A tryptophan in a loop, close to a second tryptophan at the end of a helix, was the most distinctive residue of this site. The target was a winged helix-turn-helix domain-containing protein from Streptomyces gardneri, possibly a single domain of it, and the binder was a helical minibinder of 88 residues. All structures and outcomes described here were computed, and none came from an assay.

Target sequence: VAPAVRVARTRRLVGRAPCTHRAPYPGGPGAPPGPLLFGDLSLDPAALEVRRGGKRVALAPTELRLLLEFAAHPGIVLDRQTLLRNVWDYGWDGDTRVVDLCVQRLRKKIGAERVETVRGFGYKWKR

Starting binder sequence: SNESLLSFAEMFLDMFKEFEPENFEEEEEDELEDFLKLAEEFLDRAEKHKNLSKDVRELLEELKEYLPAFKKRFEKYRKKRRKKKKKQ

Structure prediction before any mutation:
Amino acid sequence: VAPAVRVARTRRLVGRAPCTHRAPYPGGPGAPPGPLLFGDLSLDPAALEVRRGGKRVALAPTELRLLLEFAAHPGIVLDRQTLLRNVWDYGWDGDTRVVDLCVQRLRKKIGAERVETVRGFGYKWKR
Amino acid sequence: SNESLLSFAEMFLDMFKEFEPENFEEEEEDELEDFLKLAEEFLDRAEKHKNLSKDVRELLEELKEYLPAFKKRFEKYRKKRRKKKKKQ
């Protein structure tokens, strides 16, 4: 279902694709698995909904894609170039500082303890 | 690519809309300056990109209009905050 209230900008930024390898249950079109749980953080990619301690957290589309990328690689250091490519679908030589700013914004919303800076290498999702 | 340009333009617009220059904290000042520089550099490179789609052009035009206004508000508030600090 593609309701008329979705603006073109948000449609192109929907993050359903980052977790496409997780099998949905059979039954309905686009029916994904249940929410991903990380302590008090709940991530539902199908509903585009993030909750922290049961309270809904509003994320910009890019911030959600970044969170999904981290959640797909728990405990693995993702360098800035990898994040730039995977989150921004980036095919040119861009400024990786964009990654740093987006991580900062994500940290403010979901808790700084969730994403670790690995100095000189990148960022890591902490379980 | 037009897909990458859309992603960056949307990100910058979303970030500008979430930052309120009248309410930023001291540590956010440097972040906002970096953000503004990156947005300006993005605009310069994006305007040189070939075959911009209508969607990309619309977002870039929106960003081009929003960025100077935000920058003016940020500088005005930064001066006001620094005056307030001197009086304390």

On the target, Trp92 and Trp88 lay near the hydrophobic Leu84, Val98 and Leu101, with Arg65, Arg97, Arg105, Lys108 and Lys109 providing positive charge. The binder met this surface mainly with its first two helices. At each step, a script introduced substitutions into the parent, meaning the best design up to that point. Substitutions always refer to the binder, and the residues they contacted belong to the target.

Step 1 tested Phe19Ile, which in this binder was predicted to leave binding essentially unaltered. Both side chains rested against target Arg105 from the loop after the first helix. An aromatic ring therefore seemed unnecessary for that contact, and the starting design remained the parent.

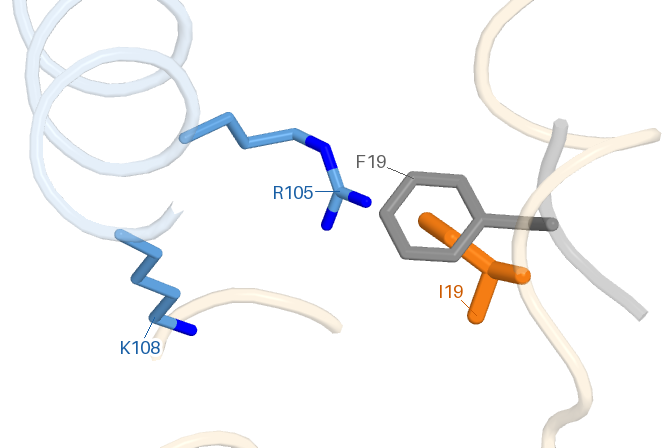
Phe19Ile is shown with target Arg105 and Lys108, with the old side chain in gray, the new one in orange and target residues in blue. The close-ups each come from a single predicted structure, whose polar contacts are dashed; the discussion ignores those that don't recur across predictions.

In step 2, the Glu3Arg variant was built from the parent and was predicted to be neither stronger nor weaker. Near the start of the first helix, the glutamate had only grazed target Asp89, whereas arginine formed a salt bridge with it. Exposed ion pairs often gain little over hydration, which may explain why this one brought no advantage. It was not kept.

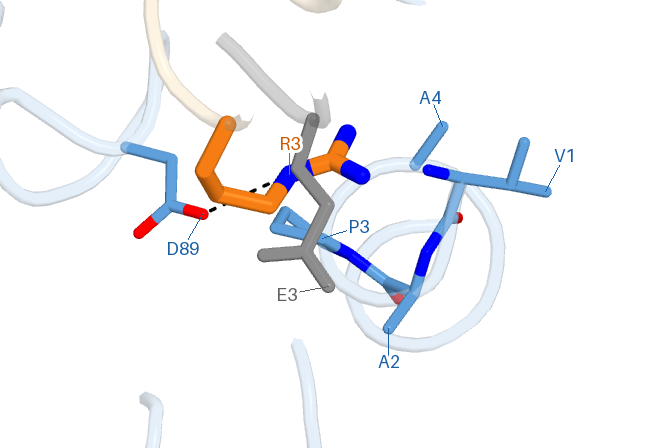
Glu3Arg is shown with target Asp89 and Val1 to Ala4.

Step 3 introduced Glu3Lys+Glu10Lys+Glu18Ser+Phe35Tyr, which was expected to bind worse than the parent. The variant could not be placed reliably on the target. Binder Glu18 had paired with target Arg105 and Lys109, which serine could not do, and Glu10 had lain against Arg9, a poor neighbor for lysine. Phe35, which had contacted Leu101, also acquired a hydroxyl. Any of these might have contributed, and the set was discarded.

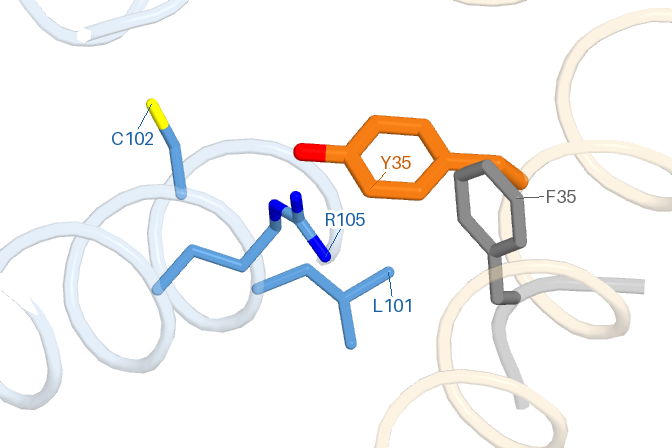
Phe35Tyr is shown with target Leu101, Cys102 and Arg105.

In step 4, the Ser7Arg+Glu31Tyr+Asp34Thr+Arg45Phe variant showed improved predicted binding. In the first helix, Ser7 had touched target Trp88, while Arg7 also reached Arg65 and Asp89 and hydrogen-bonded to the backbone of Val87, despite the like charge of Arg65. In the second helix, Tyr31 gave up the glutamate's salt bridge to Lys108 but lay across Leu101, Gln104 and Arg105. Thr34 met Arg97, where aspartate had made no steady contact, and Phe45 settled against Trp92, which arginine had only brushed.

Binder Phe12 also gained contact with Trp92, while Glu41 lost its salt bridge to Arg97. Broader packing seemed to outweigh the lost ion pairs, although no single substitution could be credited. This variant became the parent.

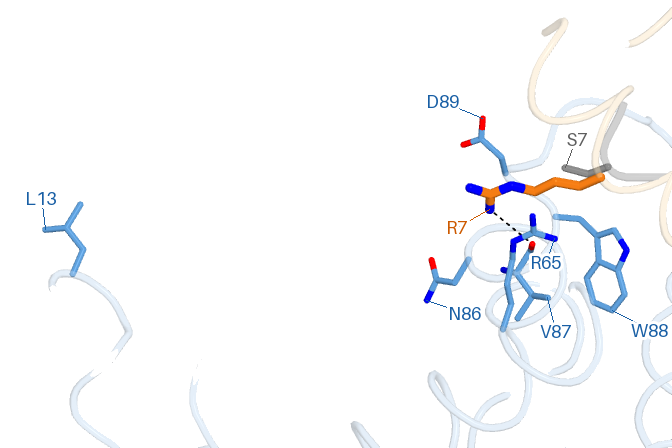
Ser7Arg is shown with target Leu13, Arg65, Asn86, Val87, Trp88 and Asp89.

For step 5, scoring of Leu38Pro against the target placed it far below the parent in predicted binding. No dependable binding mode emerged. From the middle of the second helix, leucine had contacted target Asp95, Arg97, Val98 and Leu101. Proline lacks both its reach and a backbone amide hydrogen, so it probably disturbed the helix as well as the packing. Leu38 was retained.

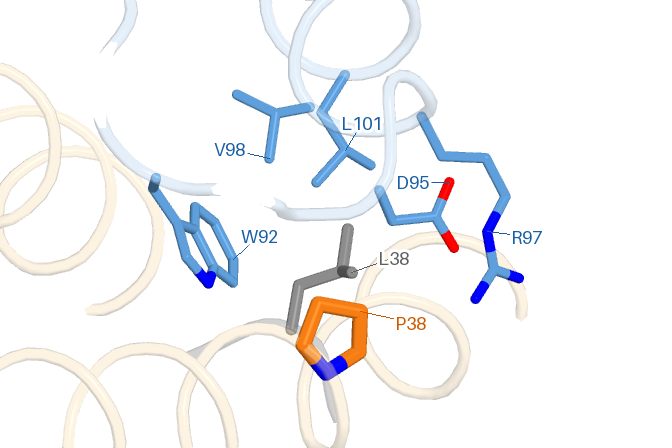
Leu38Pro, overlaid on the parent's pose, is shown with target Trp92, Asp95, Arg97, Val98 and Leu101.

For the binder carrying Phe12Leu in step 6, the computed association with the target was strongly disfavored relative to the parent. Phe12, in the first helix, had rested on target Trp92, and without it the model found no convincing complex. Leucine is also hydrophobic, so the size or flat shape of the ring probably mattered, either against Trp92 or within the binder itself. Phenylalanine stayed.

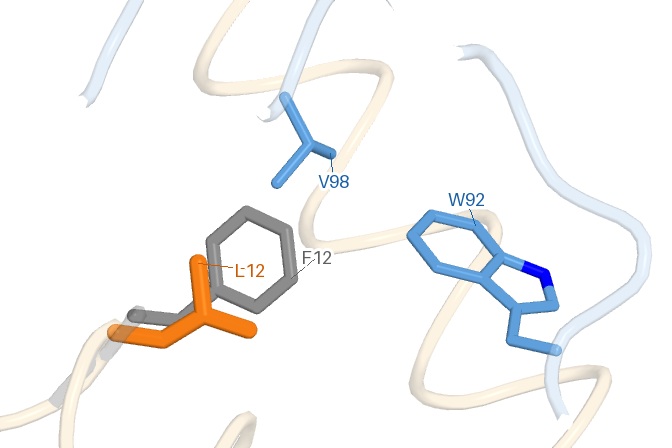
Phe12Leu, overlaid on the parent's pose, is shown with target Trp92 and Val98.

Step 7 combined Glu10Ile+Phe12Trp+Phe19Gln+Tyr31Glu, which was predicted to reduce binding sharply. The variant's position on the target was uncertain. It lacked the salt bridge that binder Glu10 now made with target Arg65, as well as the rings that Phe19 and Tyr31 had laid against Arg105. It also placed a bulkier ring at the sensitive position 12. These effects could not be separated, and none of the substitutions was kept.

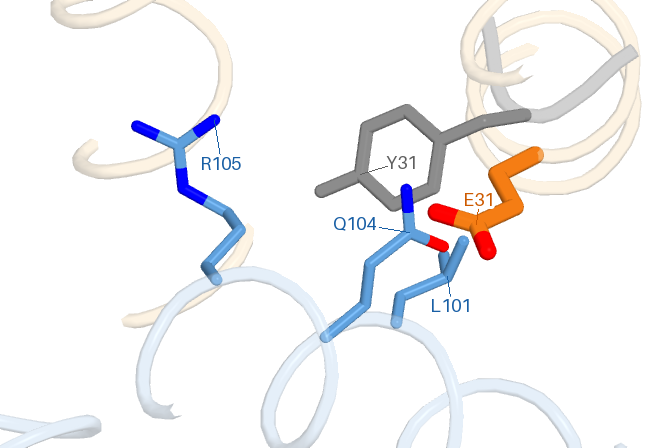
Tyr31Glu, overlaid on the parent's pose, is shown with target Leu101, Gln104 and Arg105.

In step 8, the Ser4Val+Glu18Ile+Thr34Ile+Glu41Gly variant was modelled as much the weaker binder. It too lacked a well-defined placement. Binder Ser4 had hydrogen-bonded to the backbone of target Trp88 and Gly91, Glu18 had paired with Arg105 and Lys109, and Thr34 had touched Arg97. Glu41 had scarcely met the target, but glycine tends to loosen a helix. Lost polar contacts and a less stable helix were both plausible causes, and the parent was unchanged.

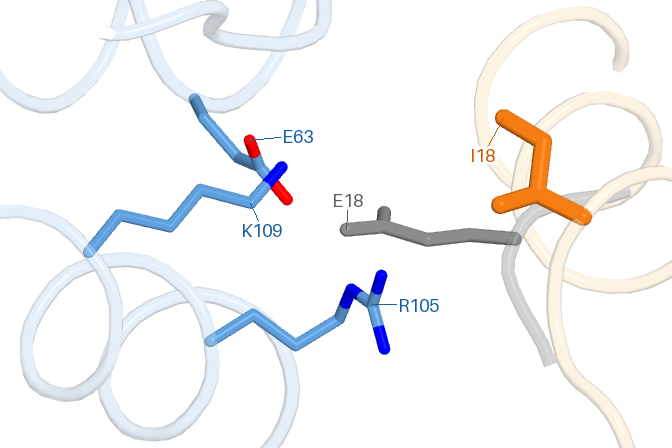
Glu18Ile, overlaid on the parent's pose, is shown with target Glu63, Arg105 and Lys109.

Step 9 brought Arg7Met+Met11Arg+Glu18Asp+Tyr31Ser, which was expected to bind far worse than the parent. No trustworthy complex was obtained. Binder Met11 had sat against target Thr62, Trp88 and Val98, a largely nonpolar patch likely to suit a charge poorly. The variant also removed the hydrogen-bonding group of Arg7, shortened the acid at position 18 and lost the ring of Tyr31. It was set aside without one cause being isolated.

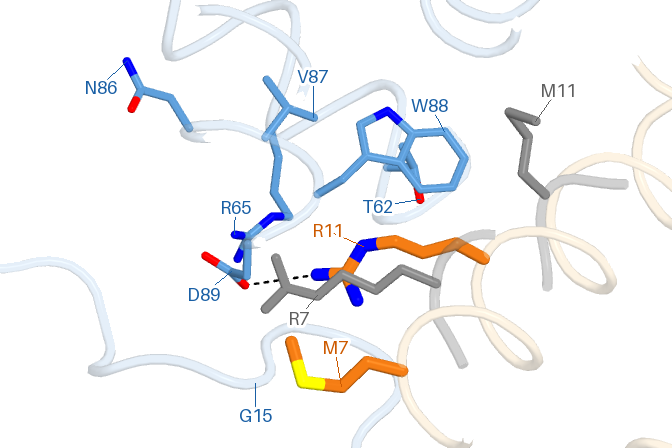
Arg7Met+Met11Arg is shown with target Gly15, Thr62, Arg65, Asn86, Val87, Trp88 and Asp89.

In step 10, the Phe45Val variant showed essentially unchanged predicted binding. The smaller valine lost steady contact with the target, where phenylalanine had reached Trp92. That contact thus appeared dispensable, which suggested that the gain in step 4 had not depended on it. Phe45 remained in the parent.

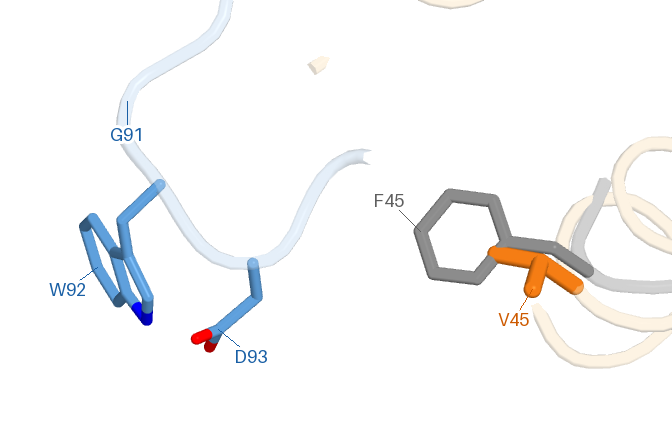
Phe45Val is shown with target Gly91, Trp92 and Asp93.

For step 11, scoring of Met11Phe placed its predicted binding above that of the parent. Phenylalanine preserved the contacts with target Thr62, Trp88 and Val98 and extended to Leu101 and Cys102, while binder Met15 lost contact with Leu101. The broad, rigid ring probably filled this central hydrophobic patch better than the flexible methionine had. The variant became the new parent.

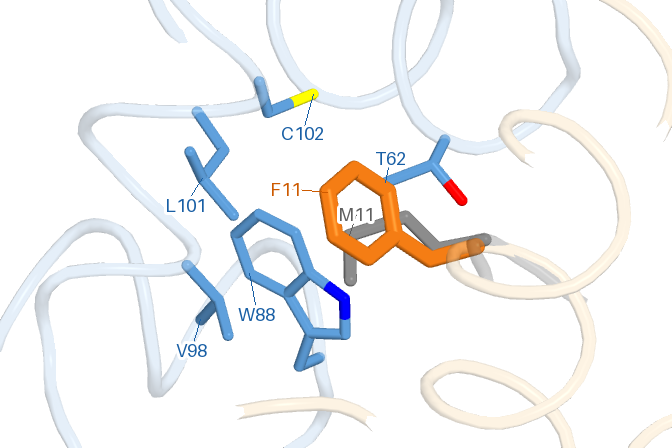
Met11Phe is shown with target Thr62, Trp88, Val98, Leu101 and Cys102.

For the binder carrying Phe8Thr in step 12, the computed association was on par with the parent. In the first helix, phenylalanine had contacted target Leu84, Trp88, Trp92 and Val98, whereas threonine kept only Trp92. Binder Ser4 also lost its hydrogen bond to Trp88, and Leu38 its contact with Asp95. New contacts of Phe12 with Val98 and of Phe45 with Asp93 may have compensated, but the tolerance was not fully explained. The substitution was not adopted.

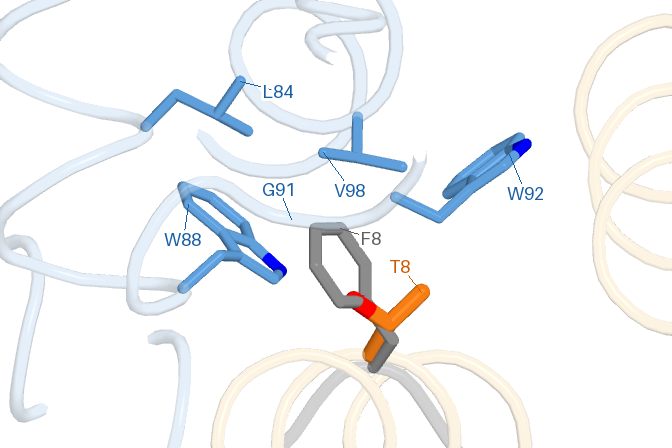
Phe8Thr is shown with target Leu84, Trp88, Gly91, Trp92 and Val98.

Step 13 tested Glu3Gln+Arg7Ile+Phe19Asp+Phe42Leu, which was predicted to reduce binding greatly. Gln3 only skimmed target Asp89, and Ile7 kept Trp88 but lost the arginine's other contacts, including its hydrogen bond to Val87. Leu42, in the second helix, no longer reached Trp92. Binder Phe12 also left Trp92, and Ser4 left Asp89. Asp19 gained a salt bridge to Arg105, which Phe11 now touched too, but this apparently could not offset the losses around the tryptophans. The parent was retained.

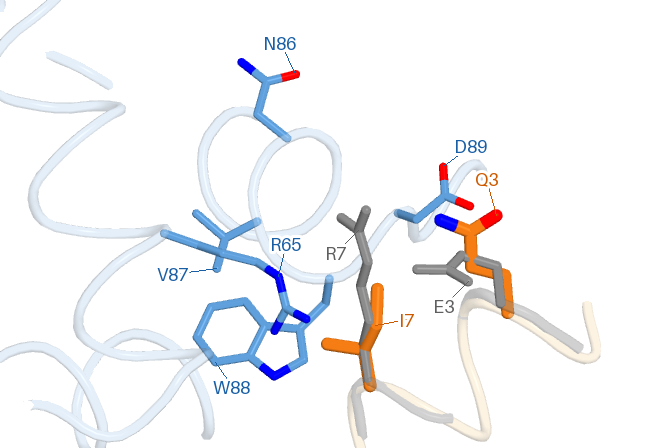
Arg7Ile+Glu3Gln is shown with target Arg65, Asn86, Val87, Trp88 and Asp89.

In step 14, the Phe35Tyr variant was built from the parent and was predicted to be the weaker binder. Both rings contacted target Leu101, but binder Tyr31 lost its hydrogen bond to that residue's backbone. The added hydroxyl may have crowded the neighboring side chains or been unfavorably buried. The same substitution could therefore have contributed to the loss in step 3, and Phe35 stayed.

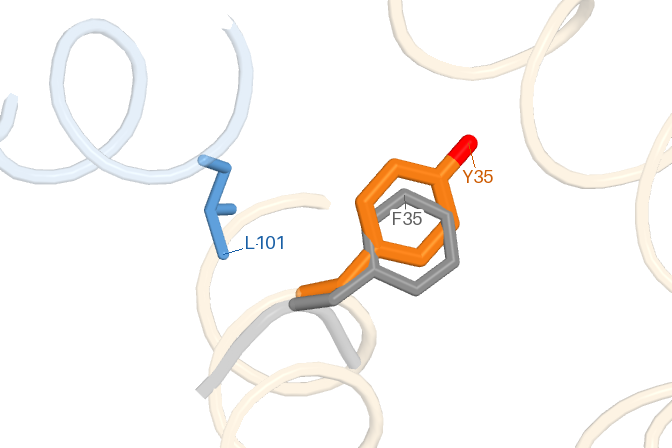
Phe35Tyr is shown with target Leu101.

Step 15 introduced Arg7Glu+Phe8Thr+Phe35Val+Phe42Ile, which was expected to bind far worse than the parent. The model could not settle on a bound arrangement. The variant reversed the charge beside target Asp89 and removed rings that had covered Trp88, Trp92 and Leu101. Because Phe8Thr alone had been tolerated, the loss probably arose from the other substitutions or from the combination. None was carried forward.

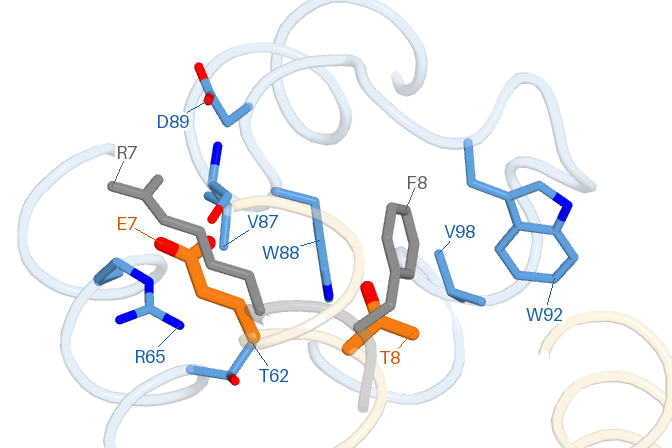
Arg7Glu+Phe8Thr, overlaid on the parent's pose, is shown with target Thr62, Arg65, Val87, Trp88, Asp89, Trp92 and Val98.

In step 16, the Phe19Ile variant showed improved predicted binding. In this parent, phenylalanine made only glancing contact with target Arg105, and isoleucine restored the packing. The same substitution had been neutral in step 1, when phenylalanine still lay against Arg105, so its value seemed to depend on the surrounding interface. This variant became the parent.

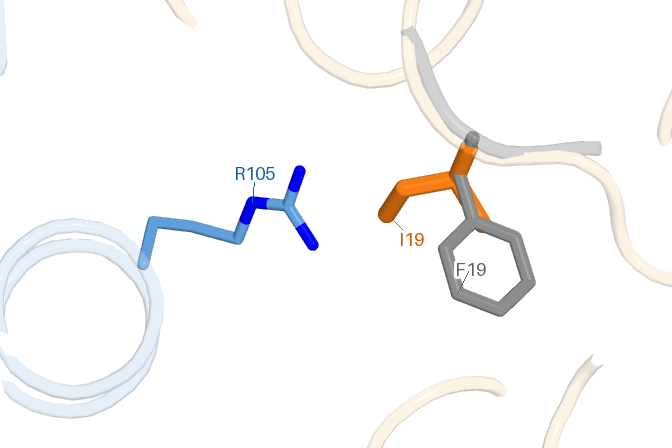
Phe19Ile is shown with target Arg105.

For step 17, scoring of Arg7Tyr placed it below the parent in predicted binding. Tyrosine still contacted target Arg65, Trp88 and Asp89 and relieved the like-charge pairing with Arg65. However, the hydrogen bond to the Val87 backbone disappeared, as did the contact of binder Glu3 with Asp89. Arginine's polar interactions appeared to be worth more than that relief, and Arg7 was kept.

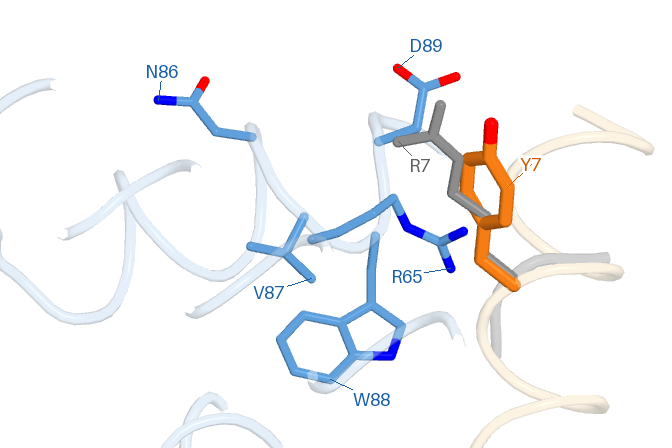
Arg7Tyr is shown with target Arg65, Asn86, Val87, Trp88 and Asp89.

The best design overall came from step 16 and carried Ser7Arg+Met11Phe+Phe19Ile+Glu31Tyr+Asp34Thr+Arg45Phe. It was predicted to bind far better than the starting design, with a confidently modelled interface.

Final binder sequence: SNESLLRFAEFFLDMFKEIEPENFEEEEEDYLETFLKLAEEFLDFAEKHKNLSKDVRELLEELKEYLPAFKKRFEKYRKKRRKKKKKQ

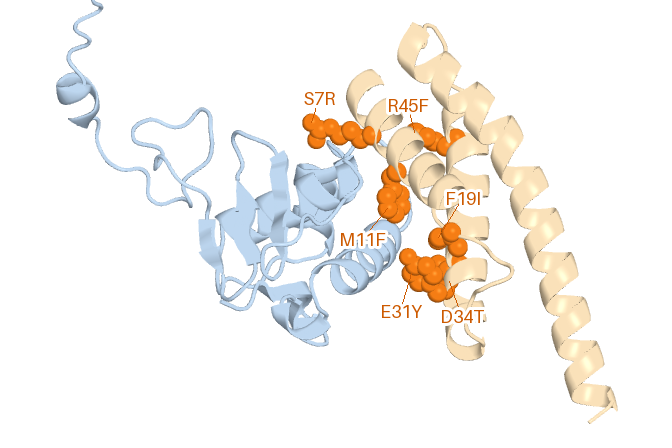
The final complex is shown with the target in pale blue, the binder in pale orange and side chains that differ from the start as orange spheres.

The predictions favored a binder that covered the target's hydrophobic center with well-fitted nonpolar side chains. The clearest preferences were for phenylalanine at binder position 11, between target Trp88 and Leu101, at position 12 against Trp92, and at position 35 against Leu101. Leu38 sat on Val98 in every favored design, whereas the rings at positions 8 and 45 could each be replaced without evident cost. At the rim, the predictions favored Arg7, which hydrogen-bonded to the backbone of target Val87, and, in the improved interface, Ile19 against Arg105. Support for binder Ser4, Glu10, Glu18, Tyr31, Thr34 and Phe42 was less direct, because they were changed only in combinations.

The predictions disfavored proline within the second helix, leucine at position 12, and tyrosine at positions 7 or 35. Combinations that put a charge at position 11 or stripped away several aromatic contacts also fared poorly, and an added salt bridge at the edge was not enough on its own to improve predicted binding.